The target is a Pseudomonas protein containing a DnaK suppressor protein (DksA) N-terminal domain. Its binding site consists mostly of loops, with a few helical residues at the edges, and offers a mixture of nonpolar side chains, exposed backbone and acidic groups.

Target sequence: MTKEELLAMPAADYMNDVQLAFFRNLLLARLEELHVHYRDGKVQLESLENAADPADQAGVEEQRMFLGRSLQRDAAAIQEVKVALNDMESSYGFSVLTGEPIGLERLLVCPTAMYTVDEQNRRERHQLHLARTA

The starting design is a helical minibinder of 81 residues: GISEEELEELIEVASNIAAYKAAREGKTSLESFADAFIRLLEHLIRKKFGDDIVDYVFENVDVEEVAREQYEKHKDIIKAN

Predicted complex (target, then binder):
């Protein structure tokens, strides 16, 4: 099933078995990609060797920091995908704040989204407001 | 633990989703709504608070009565009549 075929389905079909299978397969493929990327990053991090020359050691430390942040991002993304997969039998595709449909177009861009666009925009404005008052 | 306010929030989310599904699927009976609502509430509680809190809520709250109350609250939307 293509994205065009998915988007052409009637609104009454929202998150029926066909649509859920589409997103389940998308999420499973992404999960495998993330697992591979995470394992590769771990191997690279574990293979780094300290250097005696201070200029060379600075490069090693830069790479160590980069890989560390990359592993953290991968781990967070893996967890988000696992959460979305766990939602498939019940709440997937609906907002955790309101229970409103998130929408197919948004989920095609961000299949782990838990908020509608409006809800996400309001959260981002609230975060900006808190930062200004802190 | 789960506060009364936190439980009410999850009840509202579960109720909105169950009402949406009932209306879109044409399964508008109390029994169909209640089954969907209770399964959703259990899932949402387990997701946010874990198995122990699910057990606590289902032992101490009459979830069947909550489902009936939510059905009556949303029946105009569910039946779209």
């Amino acid at each position: 099933m293509t994205k065009e075929e998915l988007l052409a389905m009637p609104a009454a079909d929202y998150m029926n078995d066909v649509q859920l299978a589409f997103f389940r397969n998308l999420l499973l493929a992404r999960l495998e990609e993330l697992h591979v990327h995470y394992r590769d990053g771990k191997v690279q991090l574990e293979s780094l060797e300290n250097a005696a020359d201070p200029a060379d050691q600075a490069g090693v430390e830069e790479q160590r920091m980069f890989l560390g942040r990359s592993l953290q991002r991968d781990a967070a993304a893996i967890q988000e995908v696992k959460v979305a997969l766990n939602d498939m039998e019940s709440s997937y595709g609906f907002s955790v704040l309101t229970g409103e449909p998130i929408g197919l177009e948004r989920l095609l861009v961000c299949p782990t989204a838990m908020y509608t666009v409006d809800e996400q925009n309001r959260r981002e404005r609230h975060q900006l407001h808190l930062a200004r008052t802190a | 633990g789960i506060s009364e306010e936190e439980l009410e929030e999850l009840i509202e989310v579960a109720s909105n989703i169950a009402a949406y599904k009932a209306a879109r699927e044409g399964k508008t009976s109390l029994e169909s709504f209640a089954d969907a609502f209770i399964r959703l509430l259990e899932h949402l509680i387990r997701k946010k608070f874990g198995d122990d809190i699910v057990d606590y809520v289902f032992e101490n709250v009459d979830v069947e009565e909550v489902a009936r109350e939510q059905y009556e609250k949303h029946k105009d939307i569910i039946k779209a009549n």

All structures and changes in binding described here are computed, and none has been measured experimentally.

At the start, helix 1 of the binder lays Val13, Ile17 and Tyr20 along the target loop from Phe94 to Pro101, while its Asn16, Lys21 and Arg24 hydrogen-bond to target backbone. From helix 2, Leu40, His43 and Lys47 meet the patch formed by target Asp87, Ser90 and Ser91. Each variant is made from, and compared with, the best design so far, called the template.

Variant 1 combines I17V and K47H, and by the model it is far less likely to bind. In the template, binder Ile17 rests against target Phe94 and Gly99, and binder Lys47 forms a salt bridge with target Asp87. Valine is smaller, and histidine is shorter and mostly uncharged, so both interactions could suffer. The variant cannot be placed reliably on the target, however, and neither mutation can be singled out.

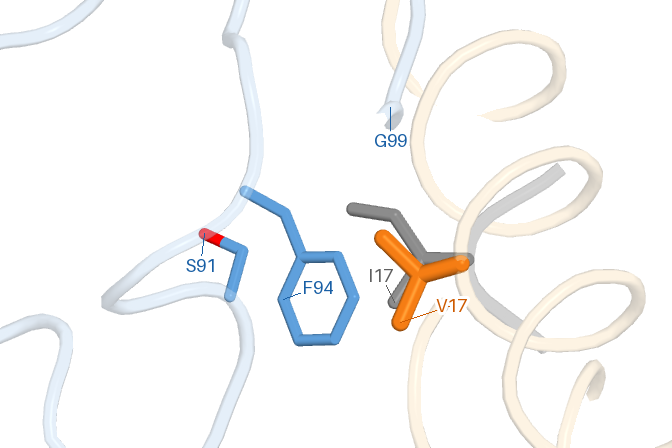
I17V near target Ser91, Phe94 and Gly99, with the old side chain in gray, the new one in orange and target residues in blue. Only one of the repeated predictions is pictured each time, with dashes for its possible hydrogen bonds; the text goes by what most predictions agree on, which may be fewer bonds.

With Y20W and H43N in variant 2, predicted affinity falls. Binder Tyr20 sits among target Tyr14, Phe94 and Pro101, and binder His43 hydrogen-bonds to target Asp87 and Ser90. Tryptophan may fit the first site poorly, or asparagine may fall short of the second, but the modelled complex is too uncertain to tell.

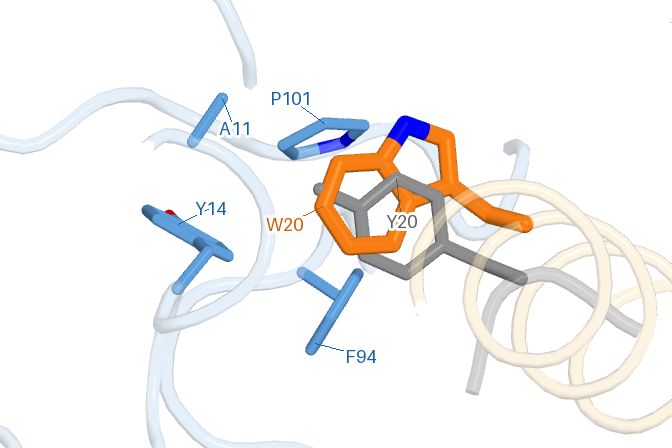
Y20W with target Tyr14, Phe94 and Pro101.

Variant 3 carries L40V and K79N, and the modelled interface improves. On helix 2, Leu40 touches target Ser90 and Ser91, whereas valine touches only Ser90. Position 79, on helix 4, has no consistent target contact in either form. Binder Lys21 also leaves target Phe94, and binder His43 loses its hydrogen bond to target Ser90, so the contacts do not explain the gain. Both mutations pass into the template.

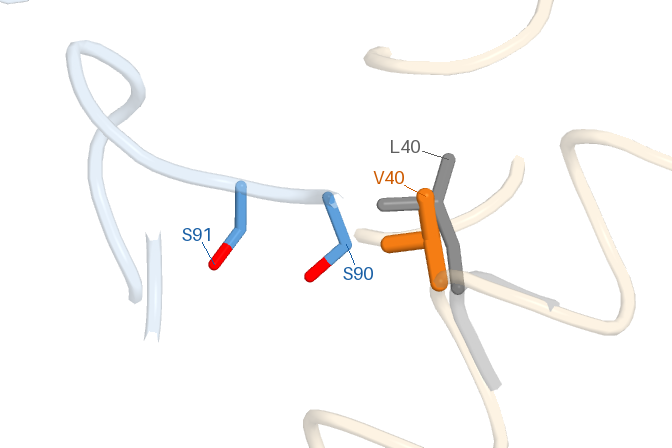
L40V beside target Ser90 and Ser91.

V13A, alone in variant 4, is computed to be unfavorable. Both valine and alanine at this helix 1 position touch target Thr98. Alanine lacks valine's two branching methyl groups, so it probably covers less of the loop even though its partner is unchanged.

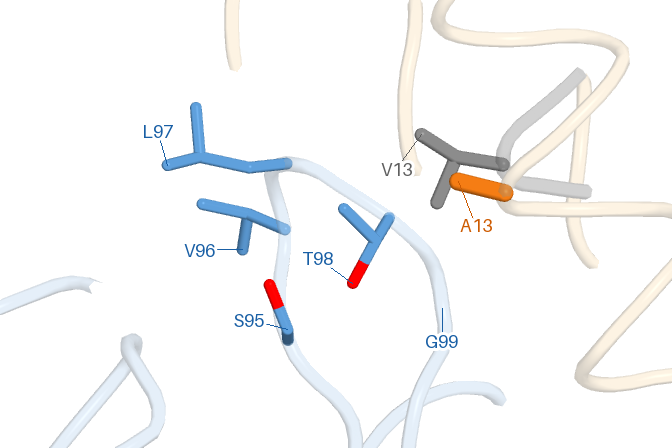
V13A against the target loop from Ser95 to Gly99.

Variant 5, with R24L, is expected to be a weaker binder. In this template, Arg24 of helix 1 lies against target Ala12. Leucine meets target Tyr14 instead, and binder Lys21 regains contact with target Phe94. The new packing does not compensate, which suggests that this edge of the site prefers a long side chain with a polar, charged tip.

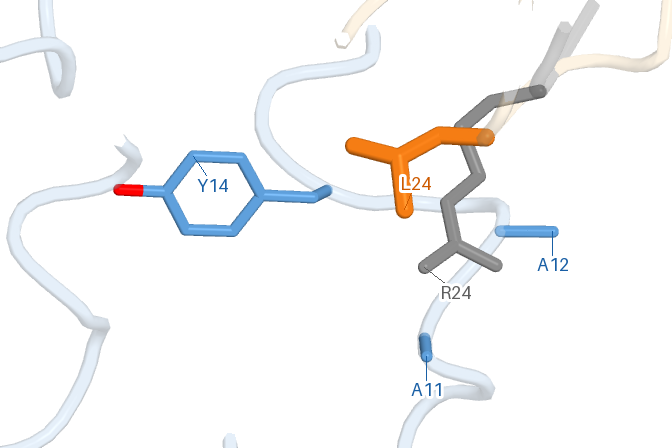
R24L near target Ala11, Ala12 and Tyr14.

In variant 6 the mutation is E25D, and predicted affinity rises. Neither glutamate nor aspartate at this helix 1 position keeps a contact with the target. The charge is preserved and the side chain is one methylene shorter, so the effect is presumably indirect. Asp25 joins Val40 and Asn79 in the template.

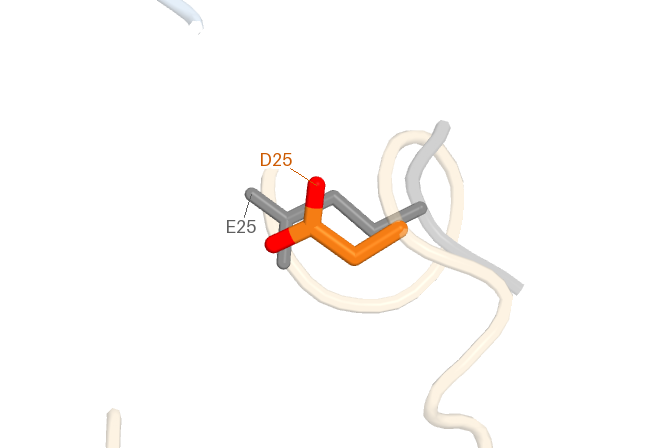
E25D, with no target residue close enough to be drawn.

Variant 7 pairs N16Q with K21R, and the modelled interface deteriorates sharply. Binder Asn16 hydrogen-bonds to the backbone of target Thr98 and touches Gly99; glutamine keeps only the Gly99 contact. Arginine at binder position 21 preserves lysine's hydrogen bond to the backbone of target Ser90. Glutamine's extra methylene may put its amide out of register, although the bulkier arginine could also contribute.

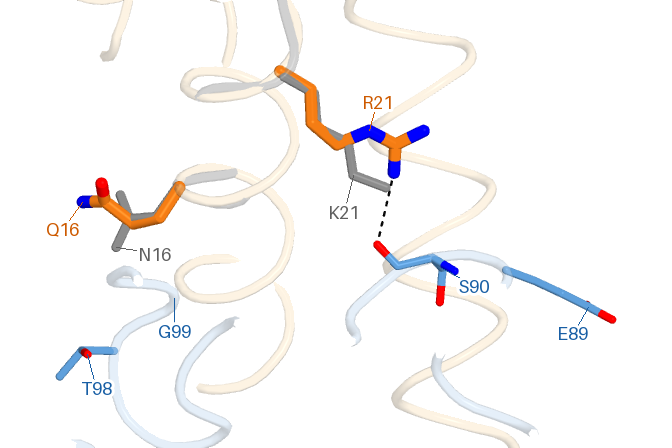
N16Q and K21R with target Glu89, Ser90, Thr98 and Gly99.

Variant 8 has I17V by itself and is less likely to bind, by the model. Binder Ile17 reaches target Ser91, Phe94 and Gly99, while valine retains Phe94 and Gly99 but loses Ser91. Both residues are branched and nonpolar, so the additional carbon of isoleucine appears to fill useful space in the middle of the interface.

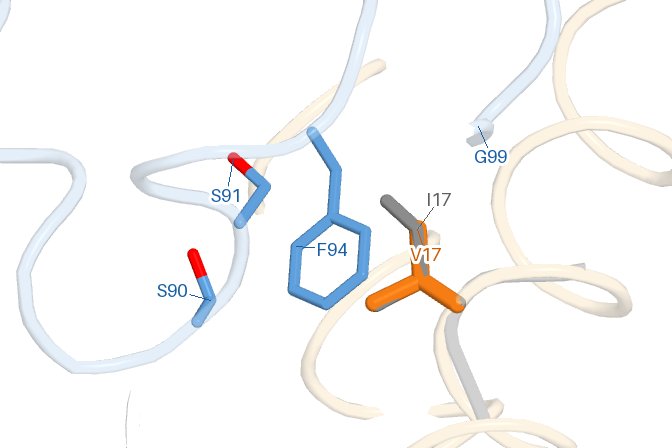
I17V among target Ser90, Ser91, Phe94 and Gly99.

A34V and H43K, together in variant 9, are computed to be strongly unfavorable. Both lie on helix 2, where position 34 has no lasting target contact before or after. Binder His43 hydrogen-bonds to target Asp87 and rests against Asn86 and Ser90, but lysine keeps only Ser90. A positive charge near the aspartate seems no substitute for the ring's geometry, though an effect of Val34 on the binder's fold cannot be excluded.

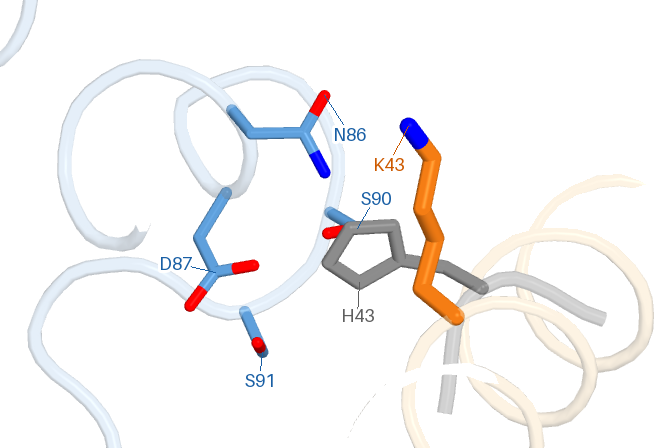
H43K near target Asn86, Asp87, Ser90 and Ser91.

Variant 10 introduces V13L, and predicted affinity falls steeply. In the current template, binder Val13 spans target Val96, Leu97 and Thr98. Leucine, despite being larger, loses Leu97. It branches one carbon farther from the backbone, and that shape may keep the helix from settling closely against the loop. Taken with the alanine result, this suggests a narrow preference for valine's size and shape.

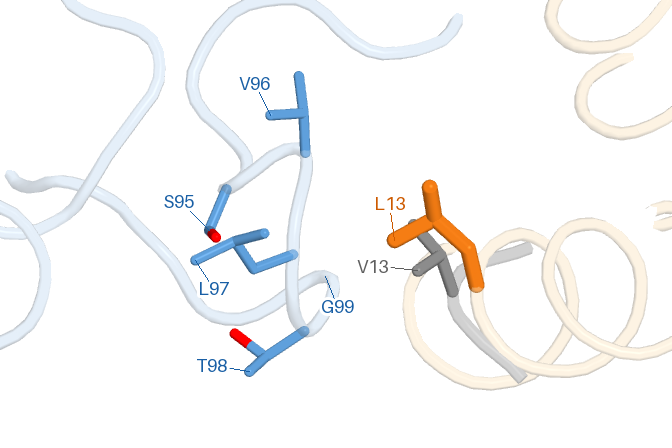
V13L beside target Val96, Leu97 and Thr98.

Variant 11 combines V13L with L44W and is expected to be a much weaker binder. In the template, Val13 contacts target Val96, Leu97 and Thr98, while Leu44 on helix 2 only grazes target Ser91. No dependable arrangement emerges for the variant. Since V13L alone is already very costly, the result says little about the tryptophan.

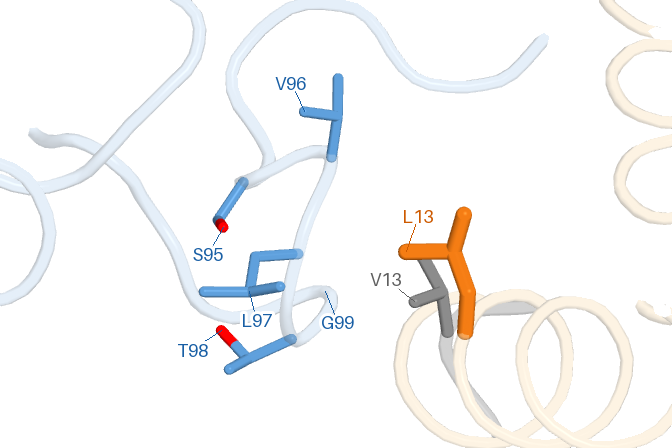
V13L with the target segment from Ser95 to Gly99.

With I17Q in variant 12, the modelled interface deteriorates markedly. Glutamine still touches target Ser91 and Phe94 but gives up Gly99. On helix 2, His43 gains a hydrogen bond to target Ser91, and Val40 loses contact with target Ser90. The likely cost is a polar amide placed against the phenylalanine ring, where it would shed water with little in return. Valine, which stays nonpolar, does less harm here.

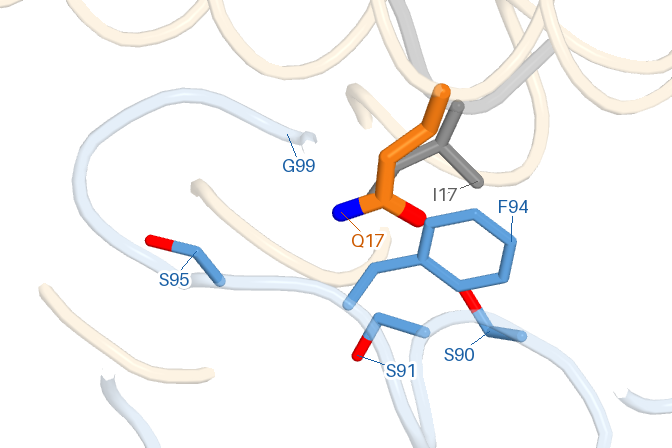
I17Q near target Ser91, Phe94 and Gly99.

Variant 13 carries Y20Q and R24M, and the model makes it far less likely to bind. Glutamine keeps tyrosine's contact with target Phe94 and hydrogen-bonds to the backbone of Gly99, but loses Tyr14 and Pro101. Binder Arg24, which in this template hydrogen-bonds to the backbone of target Tyr14 and Met15, gives way to a methionine that simply leans on Tyr14. Binder His43 also leaves target Ser90. Losing the broad ring, the arginine's hydrogen bonds or both could account for the decline.

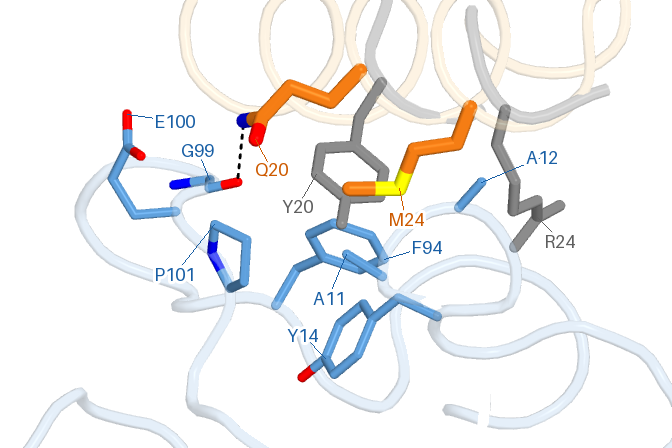
Y20Q and R24M with target Tyr14, Phe94, Gly99 and Pro101.

I17V comes with R24A in variant 14, and predicted affinity falls. Valine again loses target Ser91, while alanine cannot make arginine's hydrogen bonds and only brushes target Ala12 and Tyr14. Binder Tyr20 trades contact with target Tyr14 for a hydrogen bond to Glu100, and binder Lys21 releases the backbone of target Ser90. Because I17V is unfavorable on its own, the share due to R24A is unclear.

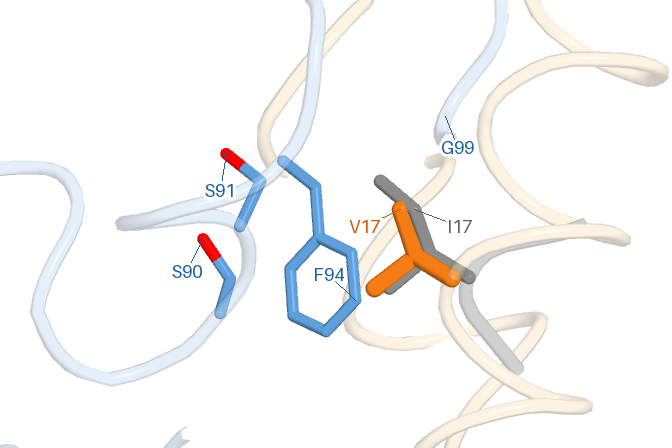
I17V beside target Ser90, Ser91, Phe94 and Gly99.

The V13I and Y20I pair in variant 15 is computed to be unfavorable. Binder Ile13 keeps target Leu97 and Thr98 but loses Val96, and binder Ile20 keeps target Phe94 and Pro101 but loses Tyr14. Binder Arg24 picks up contacts with target Asp13 and Asn16 without making up the difference. Nonpolar character alone seems insufficient at one or both of the mutated positions.

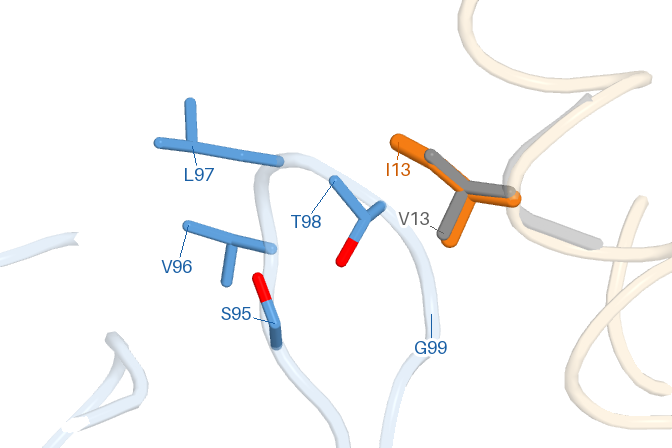
V13I next to target Val96, Leu97 and Thr98.

Variant 16, with N16D and R24I, is expected to be a far weaker binder. Both original side chains hydrogen-bond to target backbone, binder Asn16 at Thr98 and binder Arg24 at Tyr14 and Met15. Neither aspartate nor isoleucine can donate a side-chain hydrogen bond to a backbone carbonyl. That is a plausible explanation, but the variant's placement is too uncertain to show its contacts.

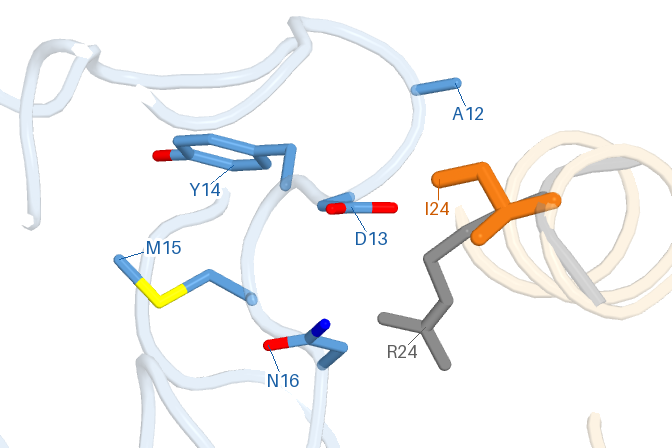
R24I, with the variant laid onto the template's pose, near target Tyr14, Met15 and Asn16.

Variant 17 brings S15G and H74K, and by the model it is more likely to bind. Neither position 15 on helix 1 nor position 74 on helix 4 consistently touches the target, before or after. Elsewhere, binder Tyr20 leaves target Tyr14 to lie against Glu100 and hydrogen-bond to it. Binder Arg24 gains packing with target Met15 but loses its bond to the Tyr14 backbone, and binder Val40 leaves target Ser90. The binder may be seated a little differently, though neither mutation can be credited alone. Both enter the template.

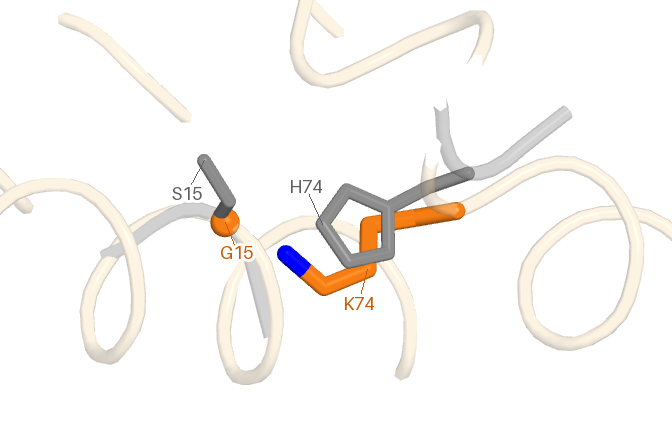
S15G and H74K, with no target residue near enough to be drawn.

With H43E and K47F in variant 18, the modelled interface deteriorates greatly. In the template, both of these helix 2 residues engage target Asp87, His43 by a hydrogen bond and Lys47 by a salt bridge. Glutamate hydrogen-bonds to target Ser90 and Ser91 but brings a like charge close to Asp87, while phenylalanine rests on target Met114.

Among other shifts, binder Tyr20 returns from target Glu100 to Tyr14, and binder Asn16 loses contact with target Gly99. Replacing the aspartate's partners with a repelling charge and a nonpolar ring probably outweighs the new contacts, though the two effects cannot be separated.

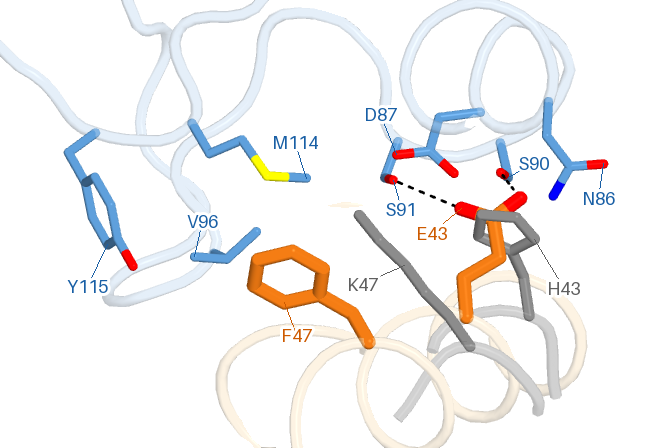
H43E and K47F with target Asp87, Ser90, Ser91 and Met114.

Variant 19 places V13L on the updated template, and predicted affinity again falls sharply. Here binder Val13 touches only target Thr98, and leucine adds Val96. Binder His43 gains a hydrogen bond to target Ser90, while binder Tyr20 loses its bond to target Glu100. Leucine thus fares badly whether it gains or loses a neighbor, which points to an awkward shape that disturbs the seating of helix 1.

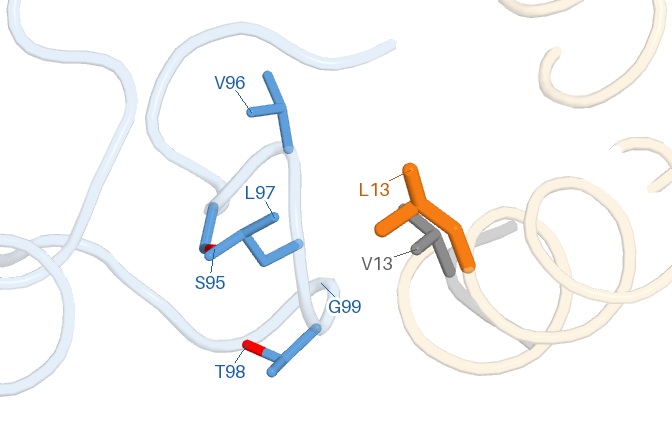
V13L facing target Val96, Leu97 and Thr98.

The best design overall is variant 17, which carries S15G, E25D, L40V, H74K and K79N. Its interface is modelled with confidence, and it is expected to be a much stronger binder than the starting design.

Final sequence: GISEEELEELIEVAGNIAAYKAARDGKTSLESFADAFIRVLEHLIRKKFGDDIVDYVFENVDVEEVAREQYEKKKDIINAN

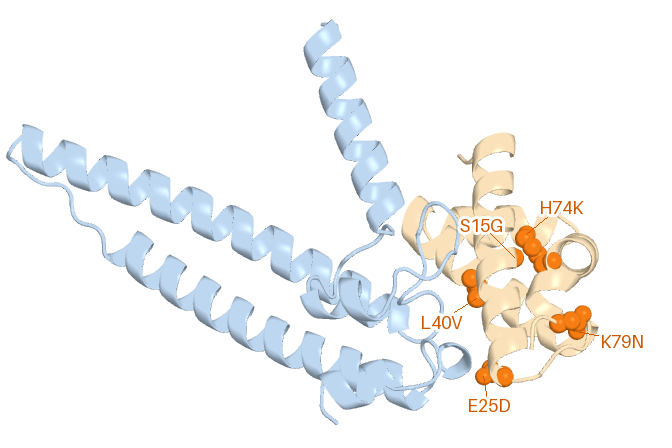
The whole final complex, with the target in pale blue, the binder in pale orange and side chains that differ from the start as orange spheres.

For this target, the predictions favor closely fitted packing along binder helix 1. Position 13 does best with valine against target Thr98, position 17 with isoleucine across target Ser91, Phe94 and Gly99, and position 20 with tyrosine, which covers target Phe94 and Pro101 and can hydrogen-bond to Glu100. Around these, they favor hydrogen-bond donors that reach target backbone: binder Asn16 to Thr98, Lys21 to Ser90 and Arg24 to Met15. On helix 2, they favor His43 and Lys47 as partners for target Asp87. The evidence is most direct for binder positions 13, 17 and 24, since the others change only in pairs.

The predictions argue against shrinking or enlarging binder Val13, shortening Ile17 or making it polar, and putting leucine in place of Arg24. Less directly, they also disfavor removing the other backbone donors or bringing a negative charge near target Asp87. Every computed gain comes from mutations at the margin of the interface or away from it, for reasons the contacts leave unclear, so the favored course is to preserve the central side chains and vary their surroundings.